User: How can a small protein grip a site that mixes exposed backbone, greasy side chains and charges of both signs? The target is a polyketide cyclase/dehydrase from Actinomycetospora, and the binder is a 69-residue minibinder.

Target sequence: MTRGQRGARIVPVTQTRFVATTIRRDWREVYAYAADPRHLVAWASGLAEARVSEDPDRPGTWLADSPMGRVEVVFAPPNDLGVLDHTVRLPDGVEVPNPLRVVPLGDGAEVVFHVRHRDGTSDEEFAADADHVARDLEALRRTLESG

Starting binder: MKKGRRTIIRIKLKGSGARKAYLSYDKEEDKYFLVLVFPNSFRVERITKEEAEILLDVFKPKEVEEEEL

Expert: It has to cover the nonpolar patches while giving any polar group it buries a partner. All structures and binding changes here come from calculation, not experiment. Each mutant is compared with the parent, the best binder so far.

User: The first mutation is F42A. The binder's F42 lies on a strand, against target G46, L47, M68 and L90.

Expert: Predicted affinity is higher, so this becomes the parent. A42 gives up the ring's contacts but makes a backbone-to-backbone hydrogen bond with target G46. A small side chain probably lets the main chains meet.

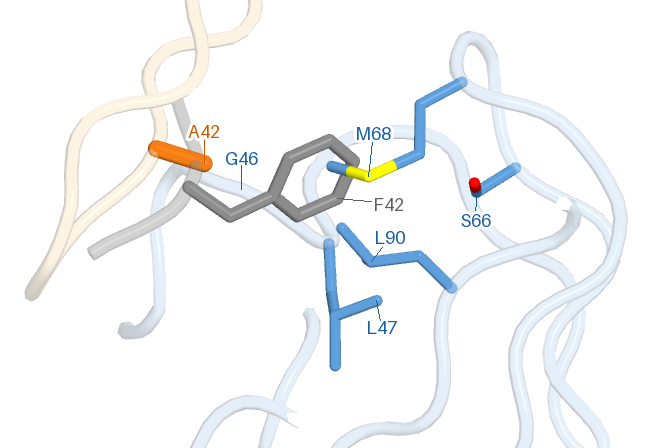
F42A near target G46, L47, M68 and L90, with the old side chain gray, the new one orange and target residues blue. Each close-up shows one of several predicted models, with close polar atoms joined by dashes; only those that persist from model to model count as bonds in the text.

User: What about S24L with K31M? S24 hydrogen-bonds to the backbone of target P67, and K31 forms a salt bridge with target E49.

Expert: The pair is expected to reduce affinity and is dropped. L24 touches target P67 and M68, while M31 has no lasting partner. The added nonpolar contact may not repay the lost polar bonds, though neither mutation can be blamed individually.

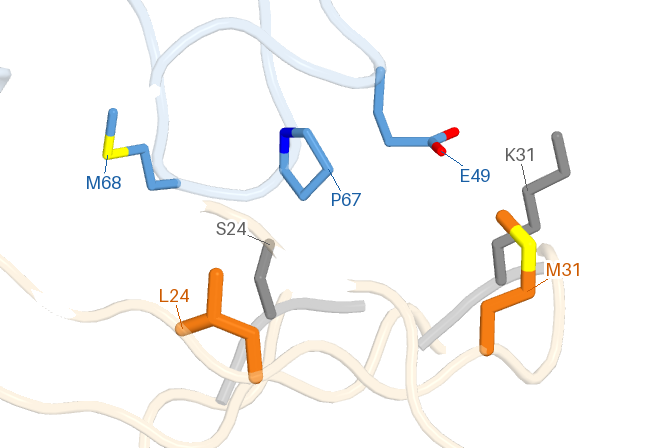
S24L and K31M with target E49, P67 and M68.

User: E29D shortens a loop residue that is salt-bridged to target R51.

Expert: It is predicted to be tolerated, without gain, so the parent stays. D29 apparently falls short of the arginine, suggesting that this bridge contributes little.

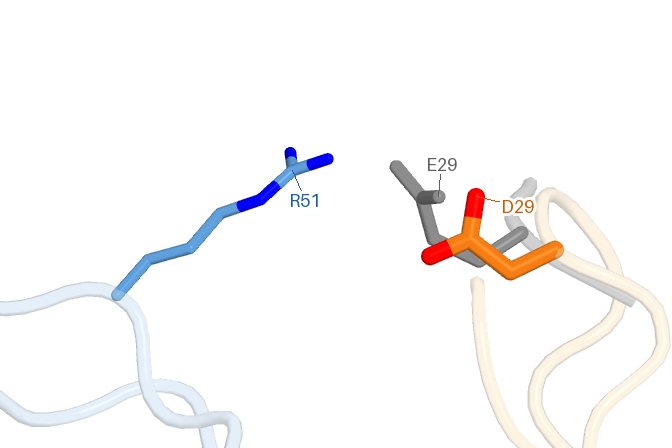
E29D beside target R51.

User: And N40W? This loop asparagine sits against target V115 and hydrogen-bonds to target D129 and the R116 backbone.

Expert: Predicted affinity hardly changes, and N40 is kept. The binder shifts position, and W40 rests against target V11 and R118. Those contacts may offset the lost hydrogen bonds.

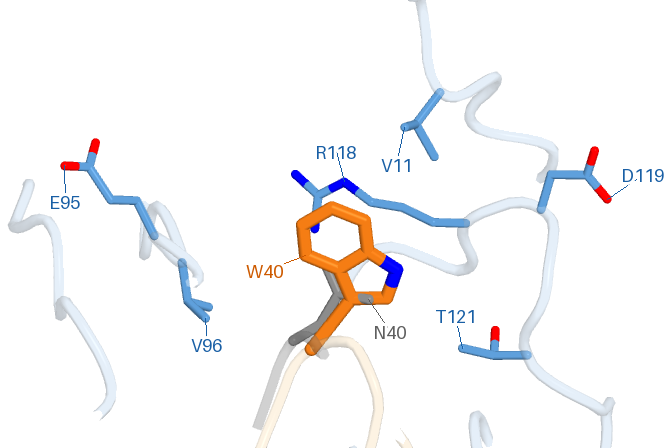
N40W near target V11 and R118, with the old binder overlaid on the new pose.

User: N40F replaces the same hydrogen-bonding asparagine with a smaller ring.

Expert: The calculation disfavors it. F40 contacts target V96, R118 and D129, and only its backbone still bonds to D129. Losing the amide plausibly costs something that this ring, unlike the repositioned tryptophan, fails to recover.

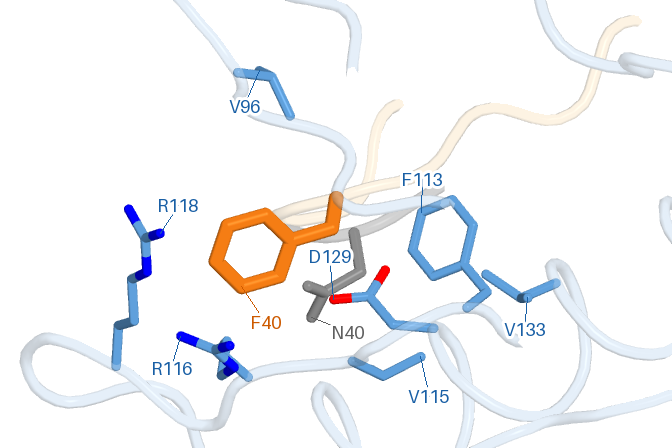
N40F among target V96, R116, R118 and D129.

User: Next is R43F. On its strand, R43 touches target S45 and H132 and pairs with D136, but also lies near the positive R135.

Expert: This is predicted to be advantageous and is carried forward. F43 only grazes target S45 and G46, while binder G4 and R6 gain hydrogen bonds to target R51 and the E49 backbone. Relief of repulsion or this rearrangement could contribute; the ring's own contacts explain little.

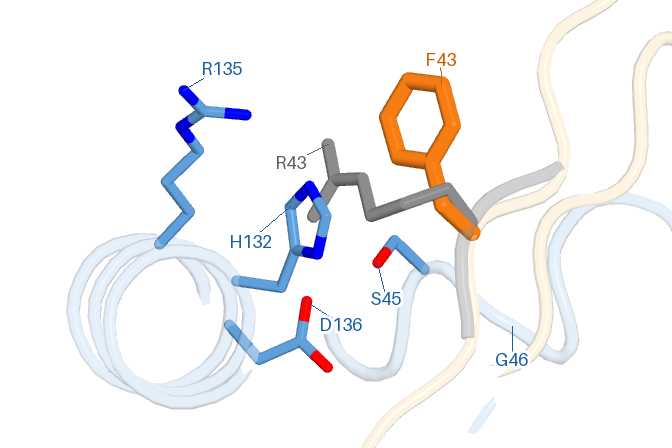
R43F with target S45, G46, H132, R135 and D136.

User: How about P39Q with V44T? Loop residue P39 brushes target V96, T121 and D129. V44 shares a backbone hydrogen bond with target S45 and touches G46, A48 and P67.

Expert: Together they lower predicted affinity and are set aside. Q39 hydrogen-bonds to target R118, T121 and D129. T44 adds a bond to the G46 backbone but loses A48. The new bonds may not cover the cost of pulling polar groups out of water.

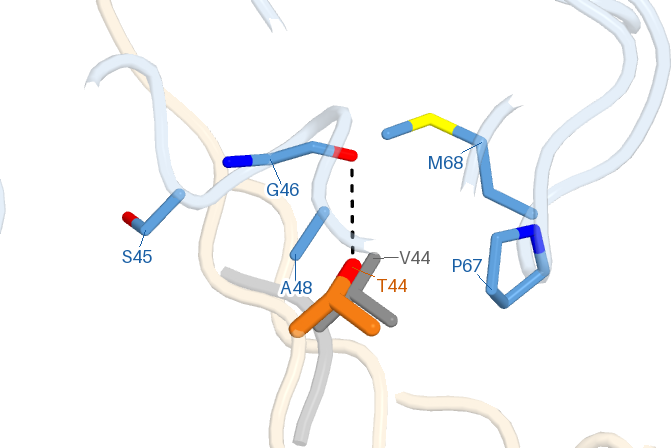
V44T beside target S45, G46, A48 and P67.

User: What does P39Q do alone, replacing that lightly touching proline?

Expert: It too is disfavored by the calculation. Q39 makes the same bonds, while binder G4 and R6 lose their hold on target R51. Glutamine could therefore account for the previous result, perhaps because proline braces the loop in this parent.

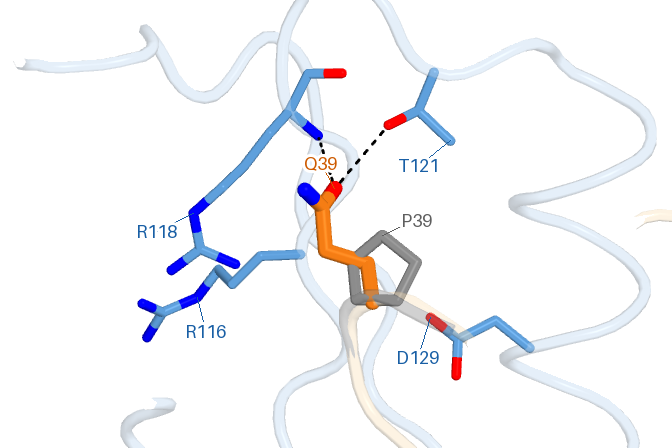
P39Q near target R118, T121 and D129.

User: F33Y adds a hydroxyl to a strand residue lying against target E49 and P67.

Expert: No real change in affinity is expected, so F33 remains. Y33 keeps both contacts and hydrogen-bonds to E49, but binder K31 loses its bridge to that glutamate. This looks like an even trade.

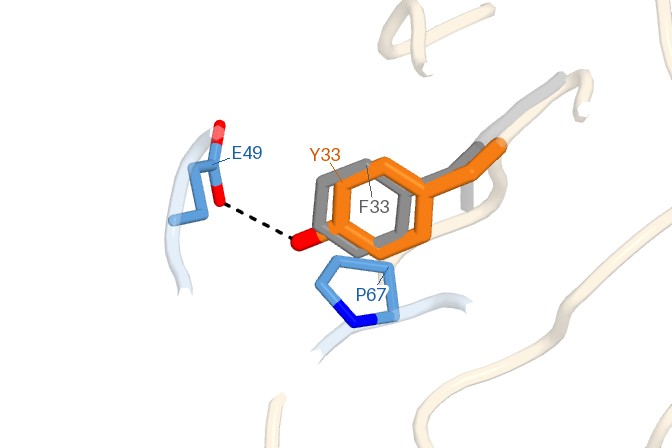
F33Y against target E49 and P67.

User: Suppose F33Y comes with F43H, changing the ring that skims target S45 and G46.

Expert: Predicted affinity is lower, and the parent stands. H43 hydrogen-bonds to target S45 and touches H132. Y33 now lacks its bond to E49, and binder R6 swings from target R51 toward D65. An unpaired hydroxyl might hurt, but the cause is unresolved.

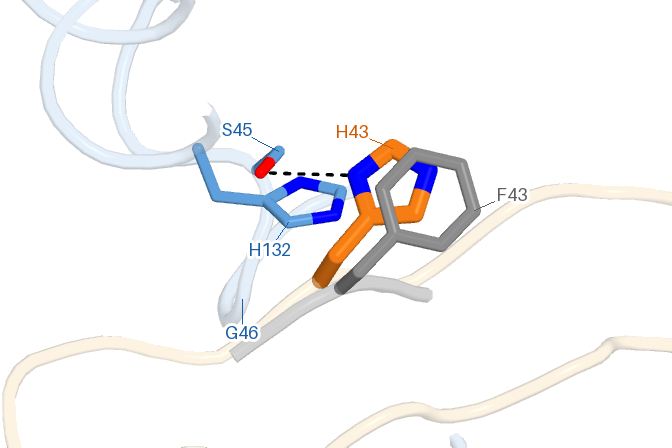
F43H with target S45, G46 and H132.

User: What of R5E with F43R? Loop residue R5 only just reaches target R51, and F43 has its faint contacts with S45 and G46.

Expert: The calculation rates this about level with the parent, which is kept. E5 finds no stable partner, and R43 again pairs with target D136 near R135. Either R5E compensates, or arginine's drawback at position 43 depends on context.

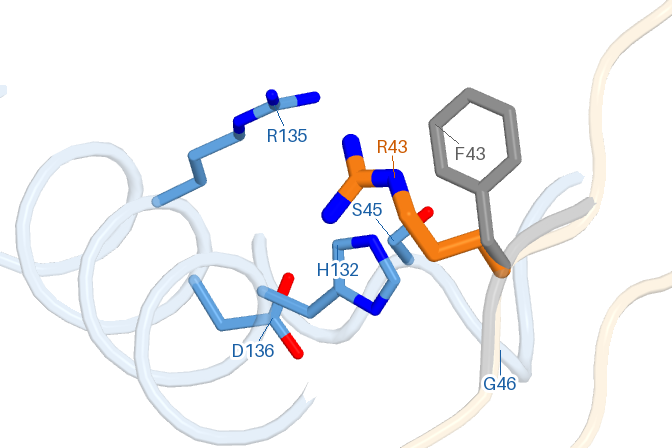
F43R near target H132, R135 and D136.

User: P39R puts a charge where proline lightly meets target V96, T121 and D129.

Expert: The mutation is predicted to be damaging and is not kept. R39 hydrogen-bonds to target T121 and D129 but lies against R118, where like charges probably repel.

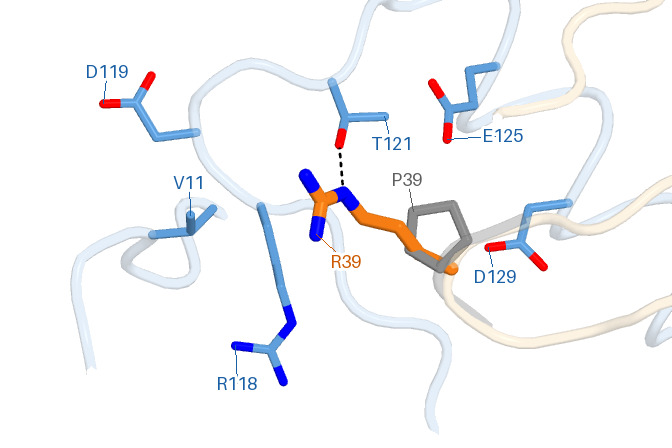
P39R beside target R118, T121 and D129.

User: Now S16V with V44T. Loop residue S16 has no consistent target contact, and V44 sits by target S45, G46, A48 and P67.

Expert: This combination is expected to enhance affinity and becomes the parent. V16 remains out of contact. T44 preserves valine's contacts, this time including A48, and hydrogen-bonds to the G46 backbone. Threonine's similar shape and added hydroxyl seem to suit that loop, although S16V may help indirectly.

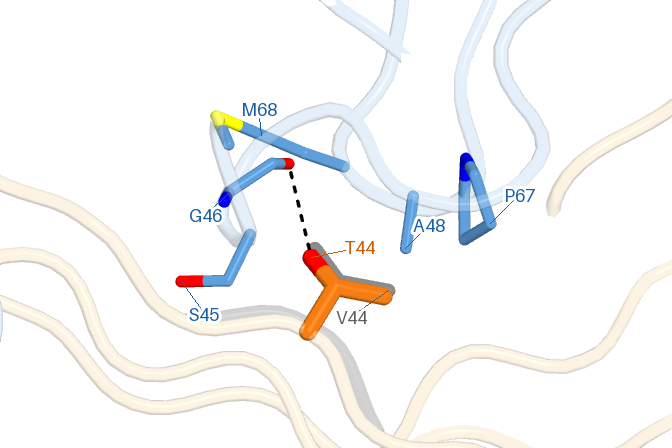
V44T against target S45, G46, A48 and P67.

User: Then P39Q with F43H? In this parent, P39 grazes target V96, T121, E125 and D129, and F43 leans on target H132.

Expert: The calculation favors the pair, and both are carried forward. H43 keeps the H132 contact and hydrogen-bonds to target S45. Q39 bonds through its backbone to D129, without engaging R118 or T121. Each appeared in disfavored mutants earlier, so the benefit seems to depend on their pairing or on the new parent.

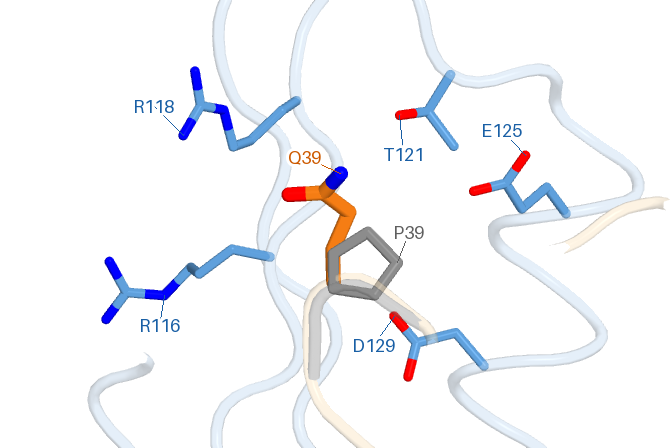
P39Q near target R118, T121, E125 and D129.

User: V37L enlarges a strand residue that scarcely reaches target L90.

Expert: Predicted affinity is essentially unchanged, so V37 stays. L37 settles against target M68 and L90, but binder S24 loses some contact with target P67, possibly cancelling the gain.

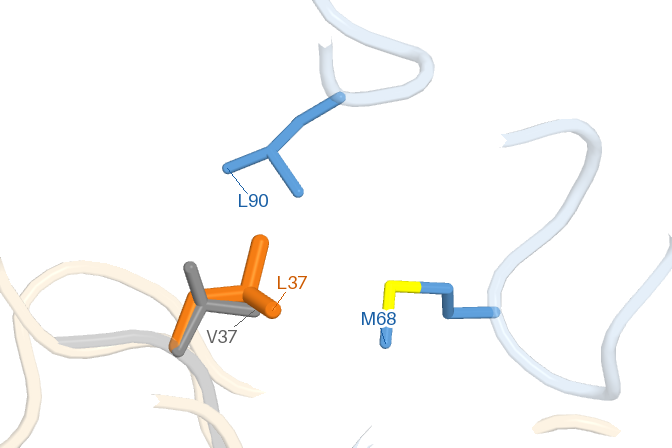
V37L with target M68 and L90.

User: What about A18R with E67Q? Binder A18 is in marginal contact with target E125, as binder E67 is with target G69, R70 and P91.

Expert: These are expected to reduce affinity. Q67 keeps the same faint contacts, R18 brushes target R118, and binder R19 loses its bridge to target D92. Extra positive charge near target arginines may be responsible, but the two mutations cannot be separated.

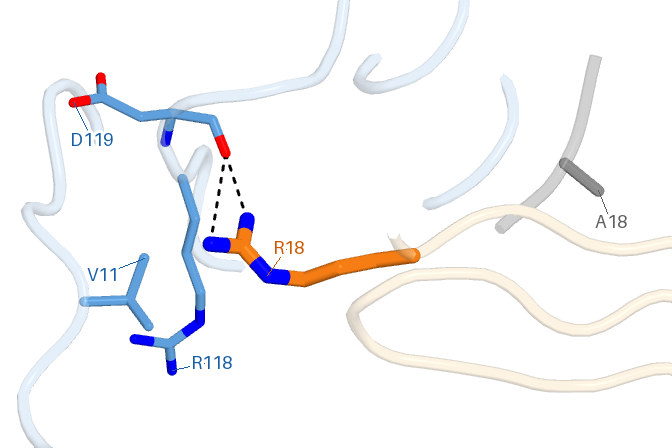
A18R near target V11, R118 and D119, with the old binder overlaid on the new pose.

User: Which design comes out best, and what does this target want?

Expert: The best carries S16V, P39Q, F42A, R43H and V44T. Its predicted affinity is far higher than the starting binder's, and its interface is modelled with confidence.

Final binder: MKKGRRTIIRIKLKGVGARKAYLSYDKEEDKYFLVLVFQNSAHTERITKEEAEILLDVFKPKEVEEEEL

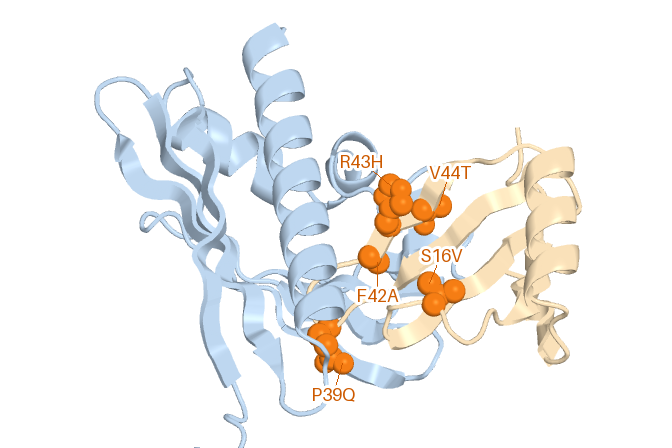
The final complex, with the target pale blue, the binder pale orange and side chains that differ from the start as orange spheres.

The predictions favor a binder strand fitted closely against the backbone of target S45 and G46. That calls for a small side chain at binder position 42 and, in the right context, histidine at 43 and threonine at 44 as hydrogen-bonding partners.

Binder N40 and S41 offer small polar groups to target D129, with the aromatic F38 lying along the same helix. Nonpolar I8, F33 and V35 cover target P67 and M68, though these roles rest mainly on modelled contacts. Around them, binder S24 bonds to the P67 backbone, K31 pairs with target E49, and R19 and K20 pair with target D92.

The predictions argue against phenylalanine at binder position 40 or 42, arginine at 39 beside target R118, and making 24 and 31 nonpolar together. Glutamine at 39 is favored only in combination, and an extra contact alone does not ensure higher predicted affinity.